# Changing a minibinder against a flavodoxin domain-containing protein

The target is a flavodoxin domain-containing protein from Candidatus Collinsella stercoripullorum.

Target sequence: MNDTLVVYESKYGGTVTYIDLLARSLPFDVMRLRELKRQRSLPHRTVVLASGVYAGRIAAAAALAKHADLLAGKRVLVLAVGASEPGEEVERQLREANLAPDHLDVPLFYARGAYDEGSFKLPDRIACRALRAVVRGKDPSELDPGMRALASVTGSRADWTDPRYLDPLIRALRG

Starting binder: MTERELRRRLGRLISRFANGEISADELERQFEAIASSSSGSPESFRELLIDFGEEIRRALERQ

A model of the two together, with the target as the first chain:
């Protein structure tokens, strides 16, 4: 039994990749987000909610409200995995969209993932390809970070995965 | 192309797919082509895609 639990959801594998990388640095237990509803209590003192960013939303962060009783009294952190280039704008937007006013003190960490249209289910692939067509040729200064990421993909695939994105989270977990 | 006309064309395309008149590959190709003719902002198009994503998912279940 470890003191830290990572609760995750991974639609296309990017979050699982970072969980595997995190496991090289420290021990933790792992649970899928959908399994939280089966828990009557959690023995862990620290919980990391990890998932990808889709349309500005971090699915795992919904647990802050949906499973507040399970998380009460625990140290909760959020890991978001997305295609946007890291920066203050992206992190501010993610905090604003995903953390309710009573959760503003929850630390949120961002790791840049990968983009692979070949792995997408048809609705997601159609949406992403269409949006890339819309942003093609537009001035990057007119695009938000997520659209700039889409505009920057040549071909159907890009991989920005870097273990160093986890360093702030690792420091927070060790401190 | 106006957002109203864009919605009509994309909606009609999805209906053809749902009825088995075109393949998934053809839906994808034509959806992208129609999107590239959009004159609206990327942000407004992203919001429009939320609606169509669910319609495509439902159409796939009916295939």
């Amino acid at each position: 039994m470890n003191d830290t639990l990572v609760v995750y959801e991974s639609k296309y594998g990017g979050t699982v990749t970072y969980i595997d990388l995190l496991a090289r640095s420290l021990p933790f237990d792992v649970m899928r987000l959908r399994e939280l509803k089966r828990q009557r209590s959690l023995p862990h003192r620290t919980v990391v909610l990890a998932s990808g960013v889709y349309a500005g939303r971090i699915a795992a962060a919904a647990a802050l409200a949906k499973h507040a009783d399970l998380l009460a009294g625990k140290r909760v952190l959020v890991l978001a995995v997305g295609a946007s280039e890291p920066g203050e704008e992206v992190e501010r937007q993610l905090r604003e969209a995903n953390l309710a006013p009573d959760h503003l003190d929850v630390p949120l960490f961002y790791a840049r993932g990968a983009y692979d249209e070949g792995s997408f289910k048809l609705p997601d692939r159609i949406a992403c390809r269409a949006l890339r067509a819309v942003v093609r040729g537009k001035d990057p200064s007119e695009l938000d970070p997520g659209m700039r990421a889409l505009a920057s993909v040549t071909g159907s695939r890009a991989d920005w995965t870097d273990p160093r994105y986890l360093d702030p989270l690792i420091r927070a977990l060790r401190g | 192309m106006t957002e109203r006309e864009l919605r009509r064309r994309l909606g009609r395309l999805i209906s053809r797919f749902a009825n088995g008149e075109i393949s998934a590959d053809e839906l994808e190709r034509q959806f992208e082509a129609i999107a590239s003719s959009s004159s609206g902002s990327p942000e407004s198009f992203r919001e429009l895609l939320i609606d169509f994503g669910e319609e495509i998912r439902r159409a796939l279940e009916r295939q």

Nothing here is measured: both the structures and the effects on binding are computed predictions.

## A35G+R46L

What happens when the binder's A35, on helix 2 against target A130, becomes glycine, and its R46, on helix 3 touching target M147 and salt-bridged to D144, becomes leucine?

Predicted binding holds steady, so the starting design remains the reference, the best so far and the base for the next round. G35 only grazes the target, while L46 meets target L131 and M147. Nonpolar contact may offset the lost bridge, though neither change is isolated.

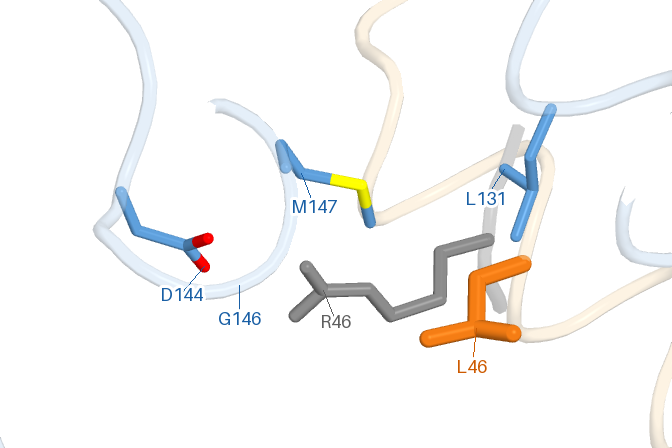
R46L near target L131, D144 and M147, with the old side chain gray, the new one orange and target residues blue. Throughout, dashed lines are the polar contacts of just the one model drawn; the text follows the consensus of the predictions, so the two can differ.

## R46F

Can phenylalanine replace binder R46 beside target D144 and M147?

The change is predicted to weaken binding. F46 reaches target A55, L131 and M147, which apparently does not repay the lost salt bridge in this design.

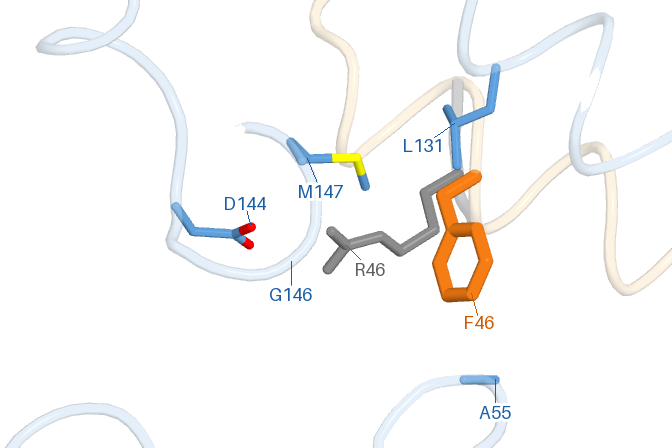
R46F beside target A55, L131, D144 and M147.

## E28V

On binder helix 2, E28 lies against target I126 and forms salt bridges with R125 and R129. What does valine do here?

Modelled binding is about the same, and the reference stays. V28 keeps touching target I126 and R129 without the bridges. New contacts elsewhere, including a bridge from binder E32 to target R136, may compensate.

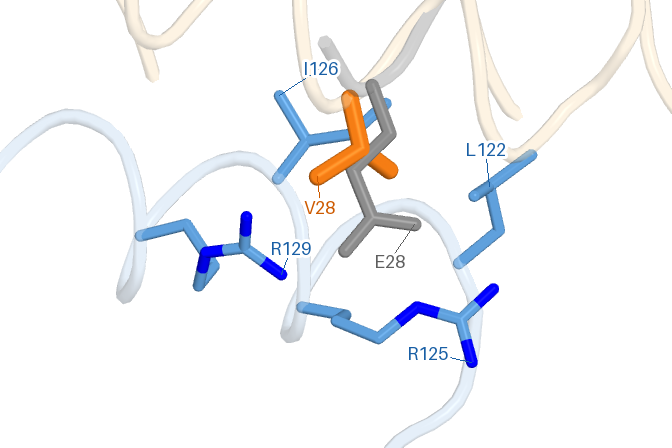
E28V facing target R125, I126 and R129.

## I50L

Binder I50, on helix 3, has no consistent partner on the target. Does leucine make a difference?

It is predicted to weaken binding. L50 touches target A55, but binder F31 and E32 stop packing against target A130 and R129, respectively, suggesting a disturbed fit along helix 2.

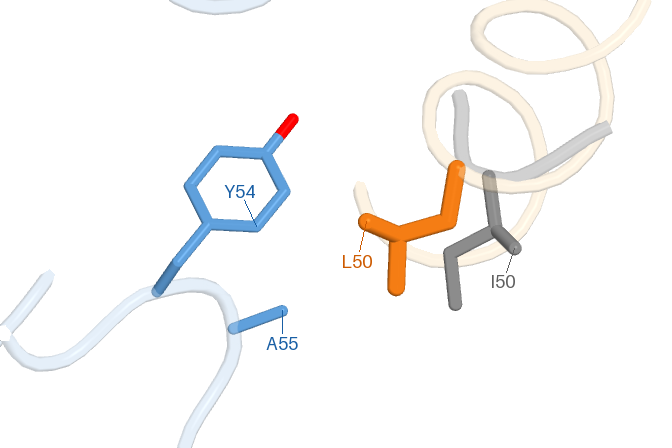
I50L near target Y54 and A55.

## E43D

Binder E43, on helix 3, sits near the similarly negative target D144. What if it shortens to aspartate?

Weaker binding is predicted. D43 still places a negative charge near target D144, and the contacts do not explain the decline.

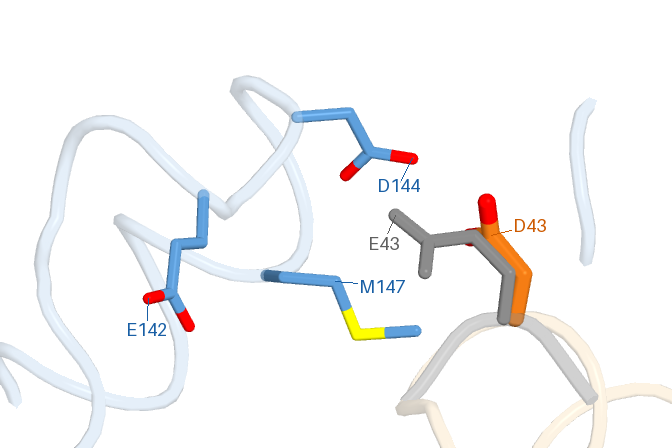
E43D near target E142, D144 and M147.

## E32V

How does valine fare in place of binder E32, which rests on target R129 from helix 2 and forms a salt bridge with it?

This change is predicted to strengthen binding and enters the reference. V32 still touches target R129. Binder E28 gains target L122, and binder R57 meets target P123 and bridges to D124, while binder P42 leaves target V134 and V135. The benefit may come from this resettling of the interface.

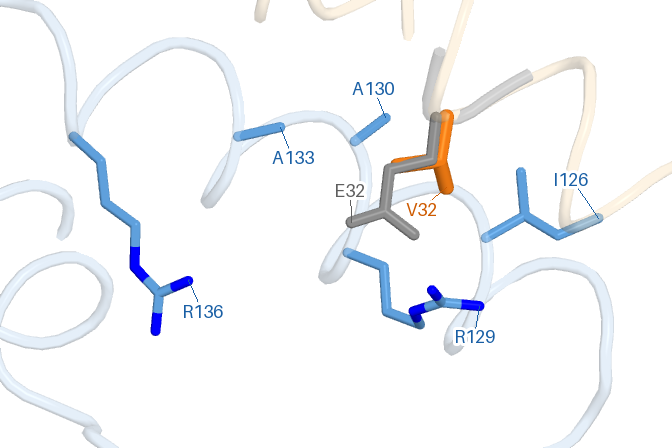
E32V among target I126, R129, A130 and A133.

## F17I+E28A

Binder F17, on helix 1, brushes target L122, while binder E28 touches target L122 and I126 and bridges to R125 and R129. What follows from making them isoleucine and alanine?

Together they are predicted to weaken binding greatly. The binder cannot be placed reliably, so its contacts are unknown. Losing E28's packing and charge is a plausible cause, but F17I may share the blame.

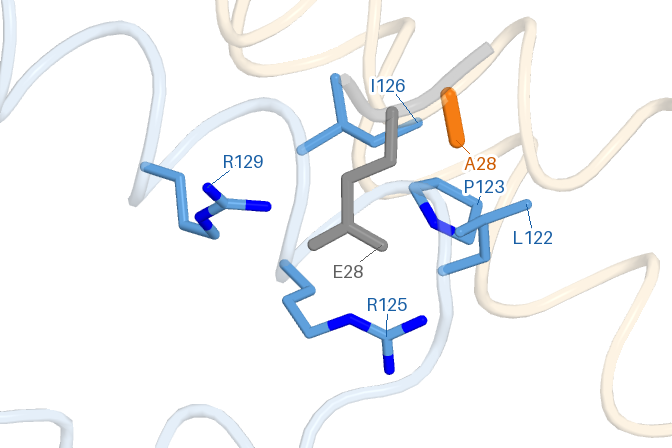
E28A, overlaid on the earlier design's pose, near target L122, R125, I126 and R129.

## G53Y+L60V

On binder helix 3, G53 scarcely reaches target P123, and L60 lies against target L122 and P123. What do tyrosine at 53 and valine at 60 do?

The pair is predicted to strengthen binding, and both join E32V in the reference. Y53 covers target P123 and D124 and hydrogen-bonds to D124, which loses its bridge to binder R57. V60 keeps leucine's partners. Tyrosine probably fills space that glycine leaves open, though the credit cannot be divided.

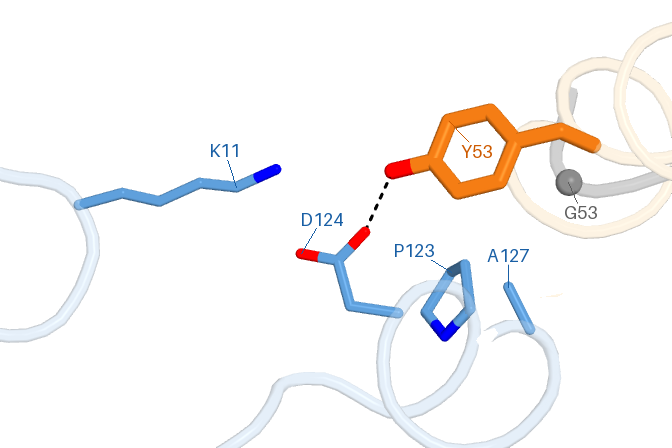
G53Y beside target K11, P123, D124 and A127.

## S36A

Binder S36, on helix 2, skims target A133. Does switching to alanine matter?

Predicted binding hardly moves, and the change is not kept. A36 makes the same glancing contact, so the hydroxyl seems dispensable.

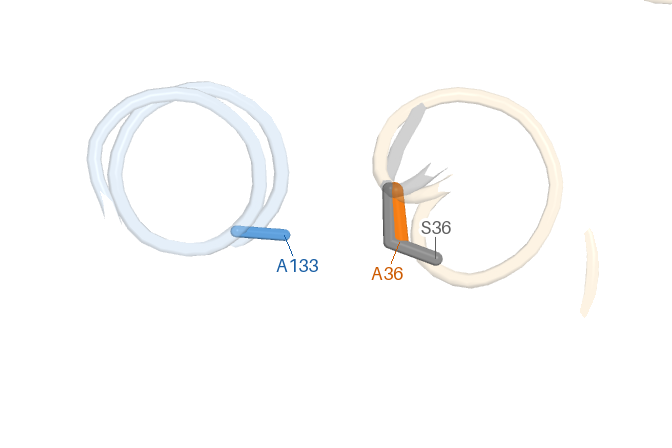
S36A next to target A133.

## E28F

What if phenylalanine replaces binder E28, which spans target L122, R125, I126 and R129?

Binding is predicted to weaken. Of those partners, F28 keeps only R129, and the salt bridges disappear. Since valine is tolerated in the starting design, the trouble may be the ring's bulk, or a greater need for this charge once binder E32 is gone.

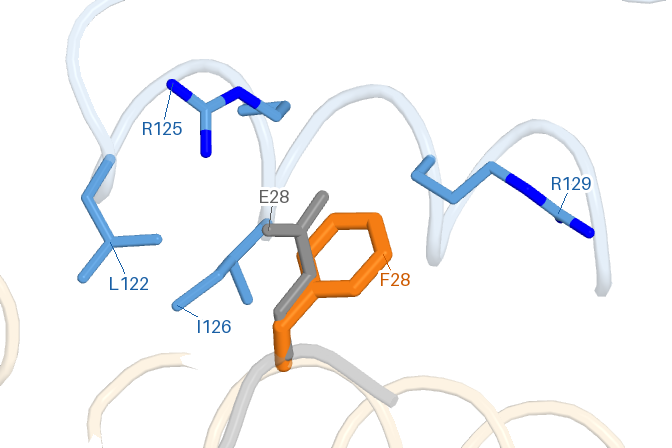
E28F facing target L122, R125, I126 and R129.

## I56W

Binder I56, on helix 3, nestles against target P123 and I126. How does tryptophan compare?

The larger residue is predicted to weaken binding. W56 trades target I126 for L122. Nearby contacts rearrange, with some gained but binder R57 losing target P123 and binder E28 and V60 losing target L122. The ring may crowd its neighbors.

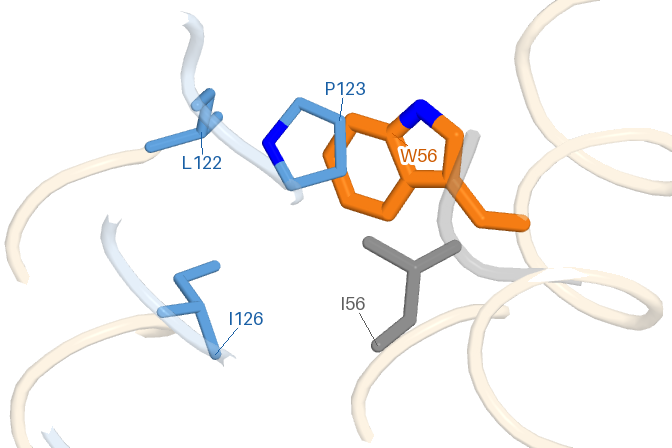
I56W against target L122, P123 and I126.

## V32K+L49A

Binder V32 touches target R129, and binder L49, on helix 3, sits against target A127 and L131. What comes of lysine at 32 and alanine at 49?

The prediction is a severe weakening of binding, with no dependable placement of the binder. Lysine could repel target R129 and alanine could leave a hydrophobic cavity, but neither is tested alone.

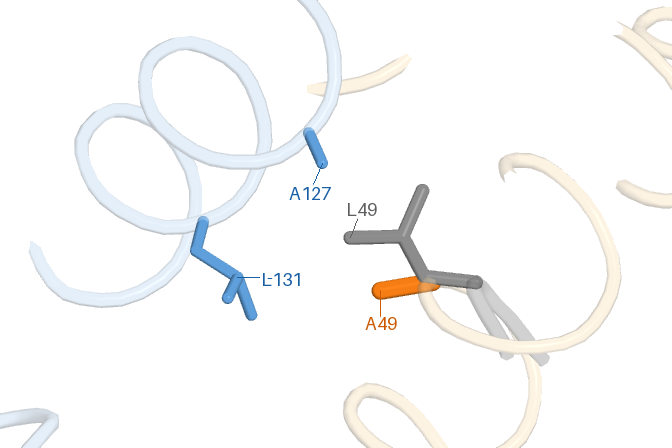
L49A, overlaid on the earlier design's pose, near target A127 and L131.

## A35G+S36A

Binder A35 rests on target A130, and binder S36 grazes target A133. What if both shrink?

Binding is expected to stay level, and the reference stands. G35 and A36 touch the target only lightly, and binder F31 and F45 lose some packing. Neither original side chain appears essential.

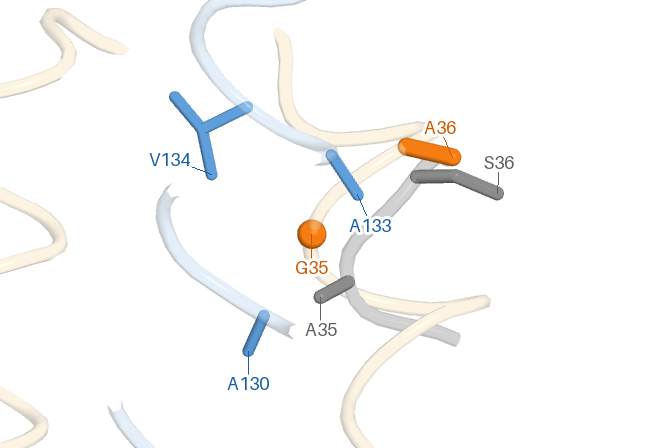
A35G+S36A opposite target A130, A133 and V134.

## S39T+R57E

Binder S39 lies in a loop without a steady partner, while R57, on helix 3, touches target P123. What do threonine at 39 and a reversed charge at 57 bring?

They leave predicted binding much as it is, and neither is retained. T39 finds no lasting contact and E57 still touches target P123, suggesting that charge at 57 matters little in this reference.

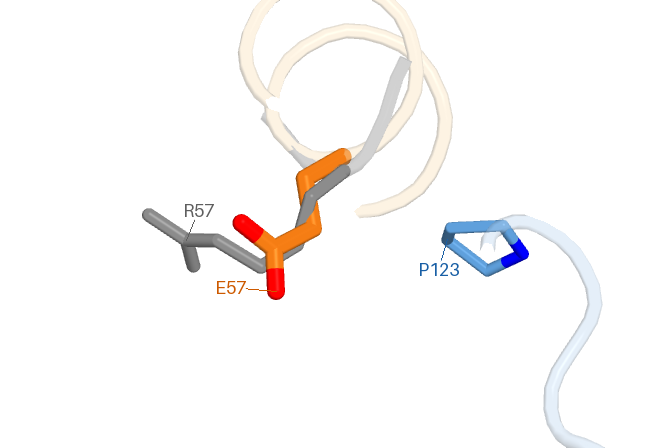
R57E beside target P123.

## S38Y

The binder's loop residue S38 just reaches target V134. What does tyrosine do there?

No real shift in binding is predicted, so serine stays. Y38 also merely brushes target V134, so its bulk seems to go unused.

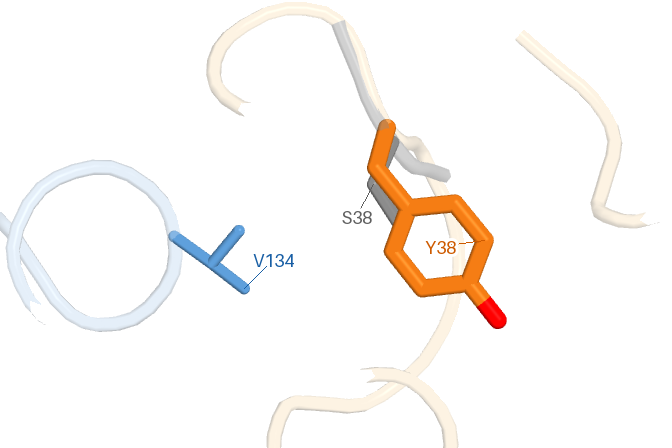
S38Y near target V134.

## R46F

In the current reference, binder R46 touches target L131 and M147 and bridges to D144. How does phenylalanine fare now?

This time predicted binding is about equal, and arginine stays. F46 again meets target A55, L131 and M147. The cost of the swap seems to depend on the rest of the binder, though these contacts do not show why.

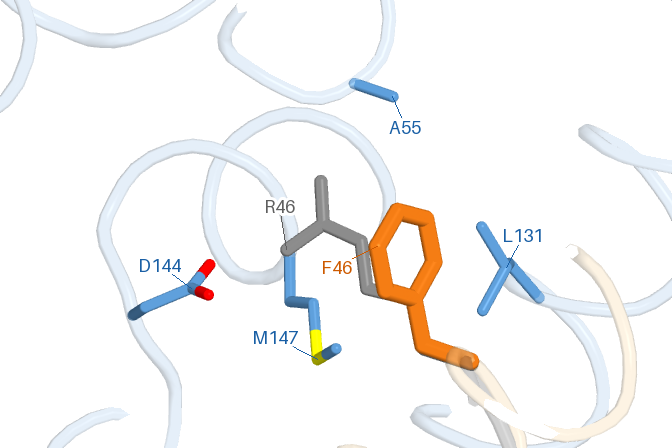
R46F among target A55, L131, D144 and M147.

## S39T

What does threonine alone do at binder S39, which has no stable target contact?

Computed binding is essentially unchanged, and the reference holds. T39 gains no steady partner either, probably because it lies outside the interface.

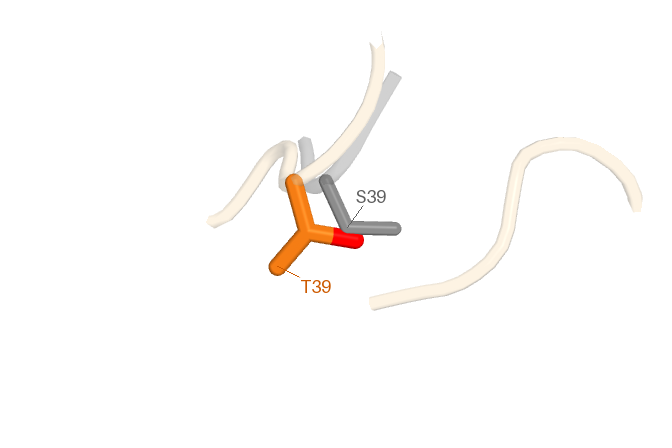
S39T, with no target residue close enough to draw.

## E28W+R46M

Binder E28 bridges to target R125 and R129, and binder R46 to target D144. What if they become tryptophan and methionine?

The combination is predicted to weaken binding sharply, and no trustworthy arrangement emerges. Neither new residue can form a salt bridge, and tryptophan may fit poorly, as phenylalanine seems to at 28. Their separate effects remain unknown.

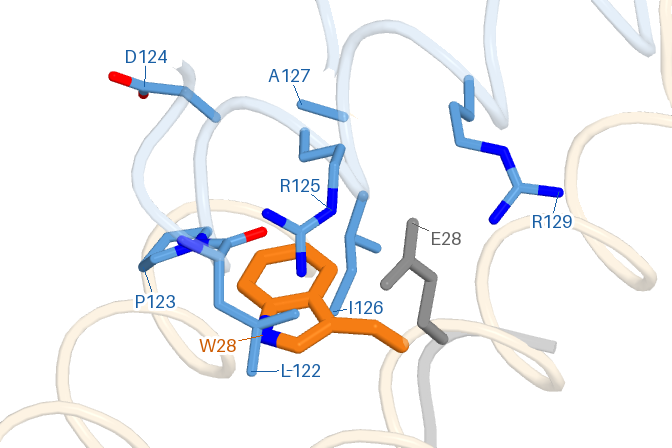
E28W, overlaid on the earlier design's pose, near target L122, R125, I126 and R129.

## E32V+G53Y+L60V

The best design overall carries these changes and is predicted to bind far more strongly than the start, with a confidently modelled interface.

Final binder: MTERELRRRLGRLISRFANGEISADELERQFVAIASSSSGSPESFRELLIDFYEEIRRAVERQ

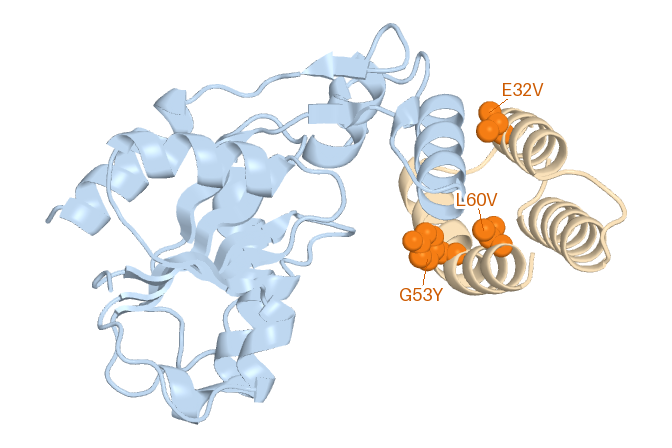
The final complex, with the target pale blue, the binder pale orange and the side chains of E32V+G53Y+L60V as orange spheres.

What does this target want from a binder?

The predictions favor a largely hydrophobic face on binder helices 2 and 3. There, L27, F31, F45, L49, I56 and V60 cover target L122, P123, I126, A127, A130, L131 and V134, while binder P42 sits against target V135, K138, L143 and M147. They also favor valine over glutamate at 32 and, together with V60, a tyrosine at 53 that hydrogen-bonds to target D124.

Binder E28, facing target R125 and R129, and binder R46, facing target D144, are the safest modelled choices, although each tolerates replacement in some settings. Binder positions 35, 36, 38, 39 and 57 appear tolerant of the changes tried. The predictions discourage large aromatic rings at 28 and 56, the changes I50L and E43D, and the pairs F17I+E28A, V32K+L49A and E28W+R46M.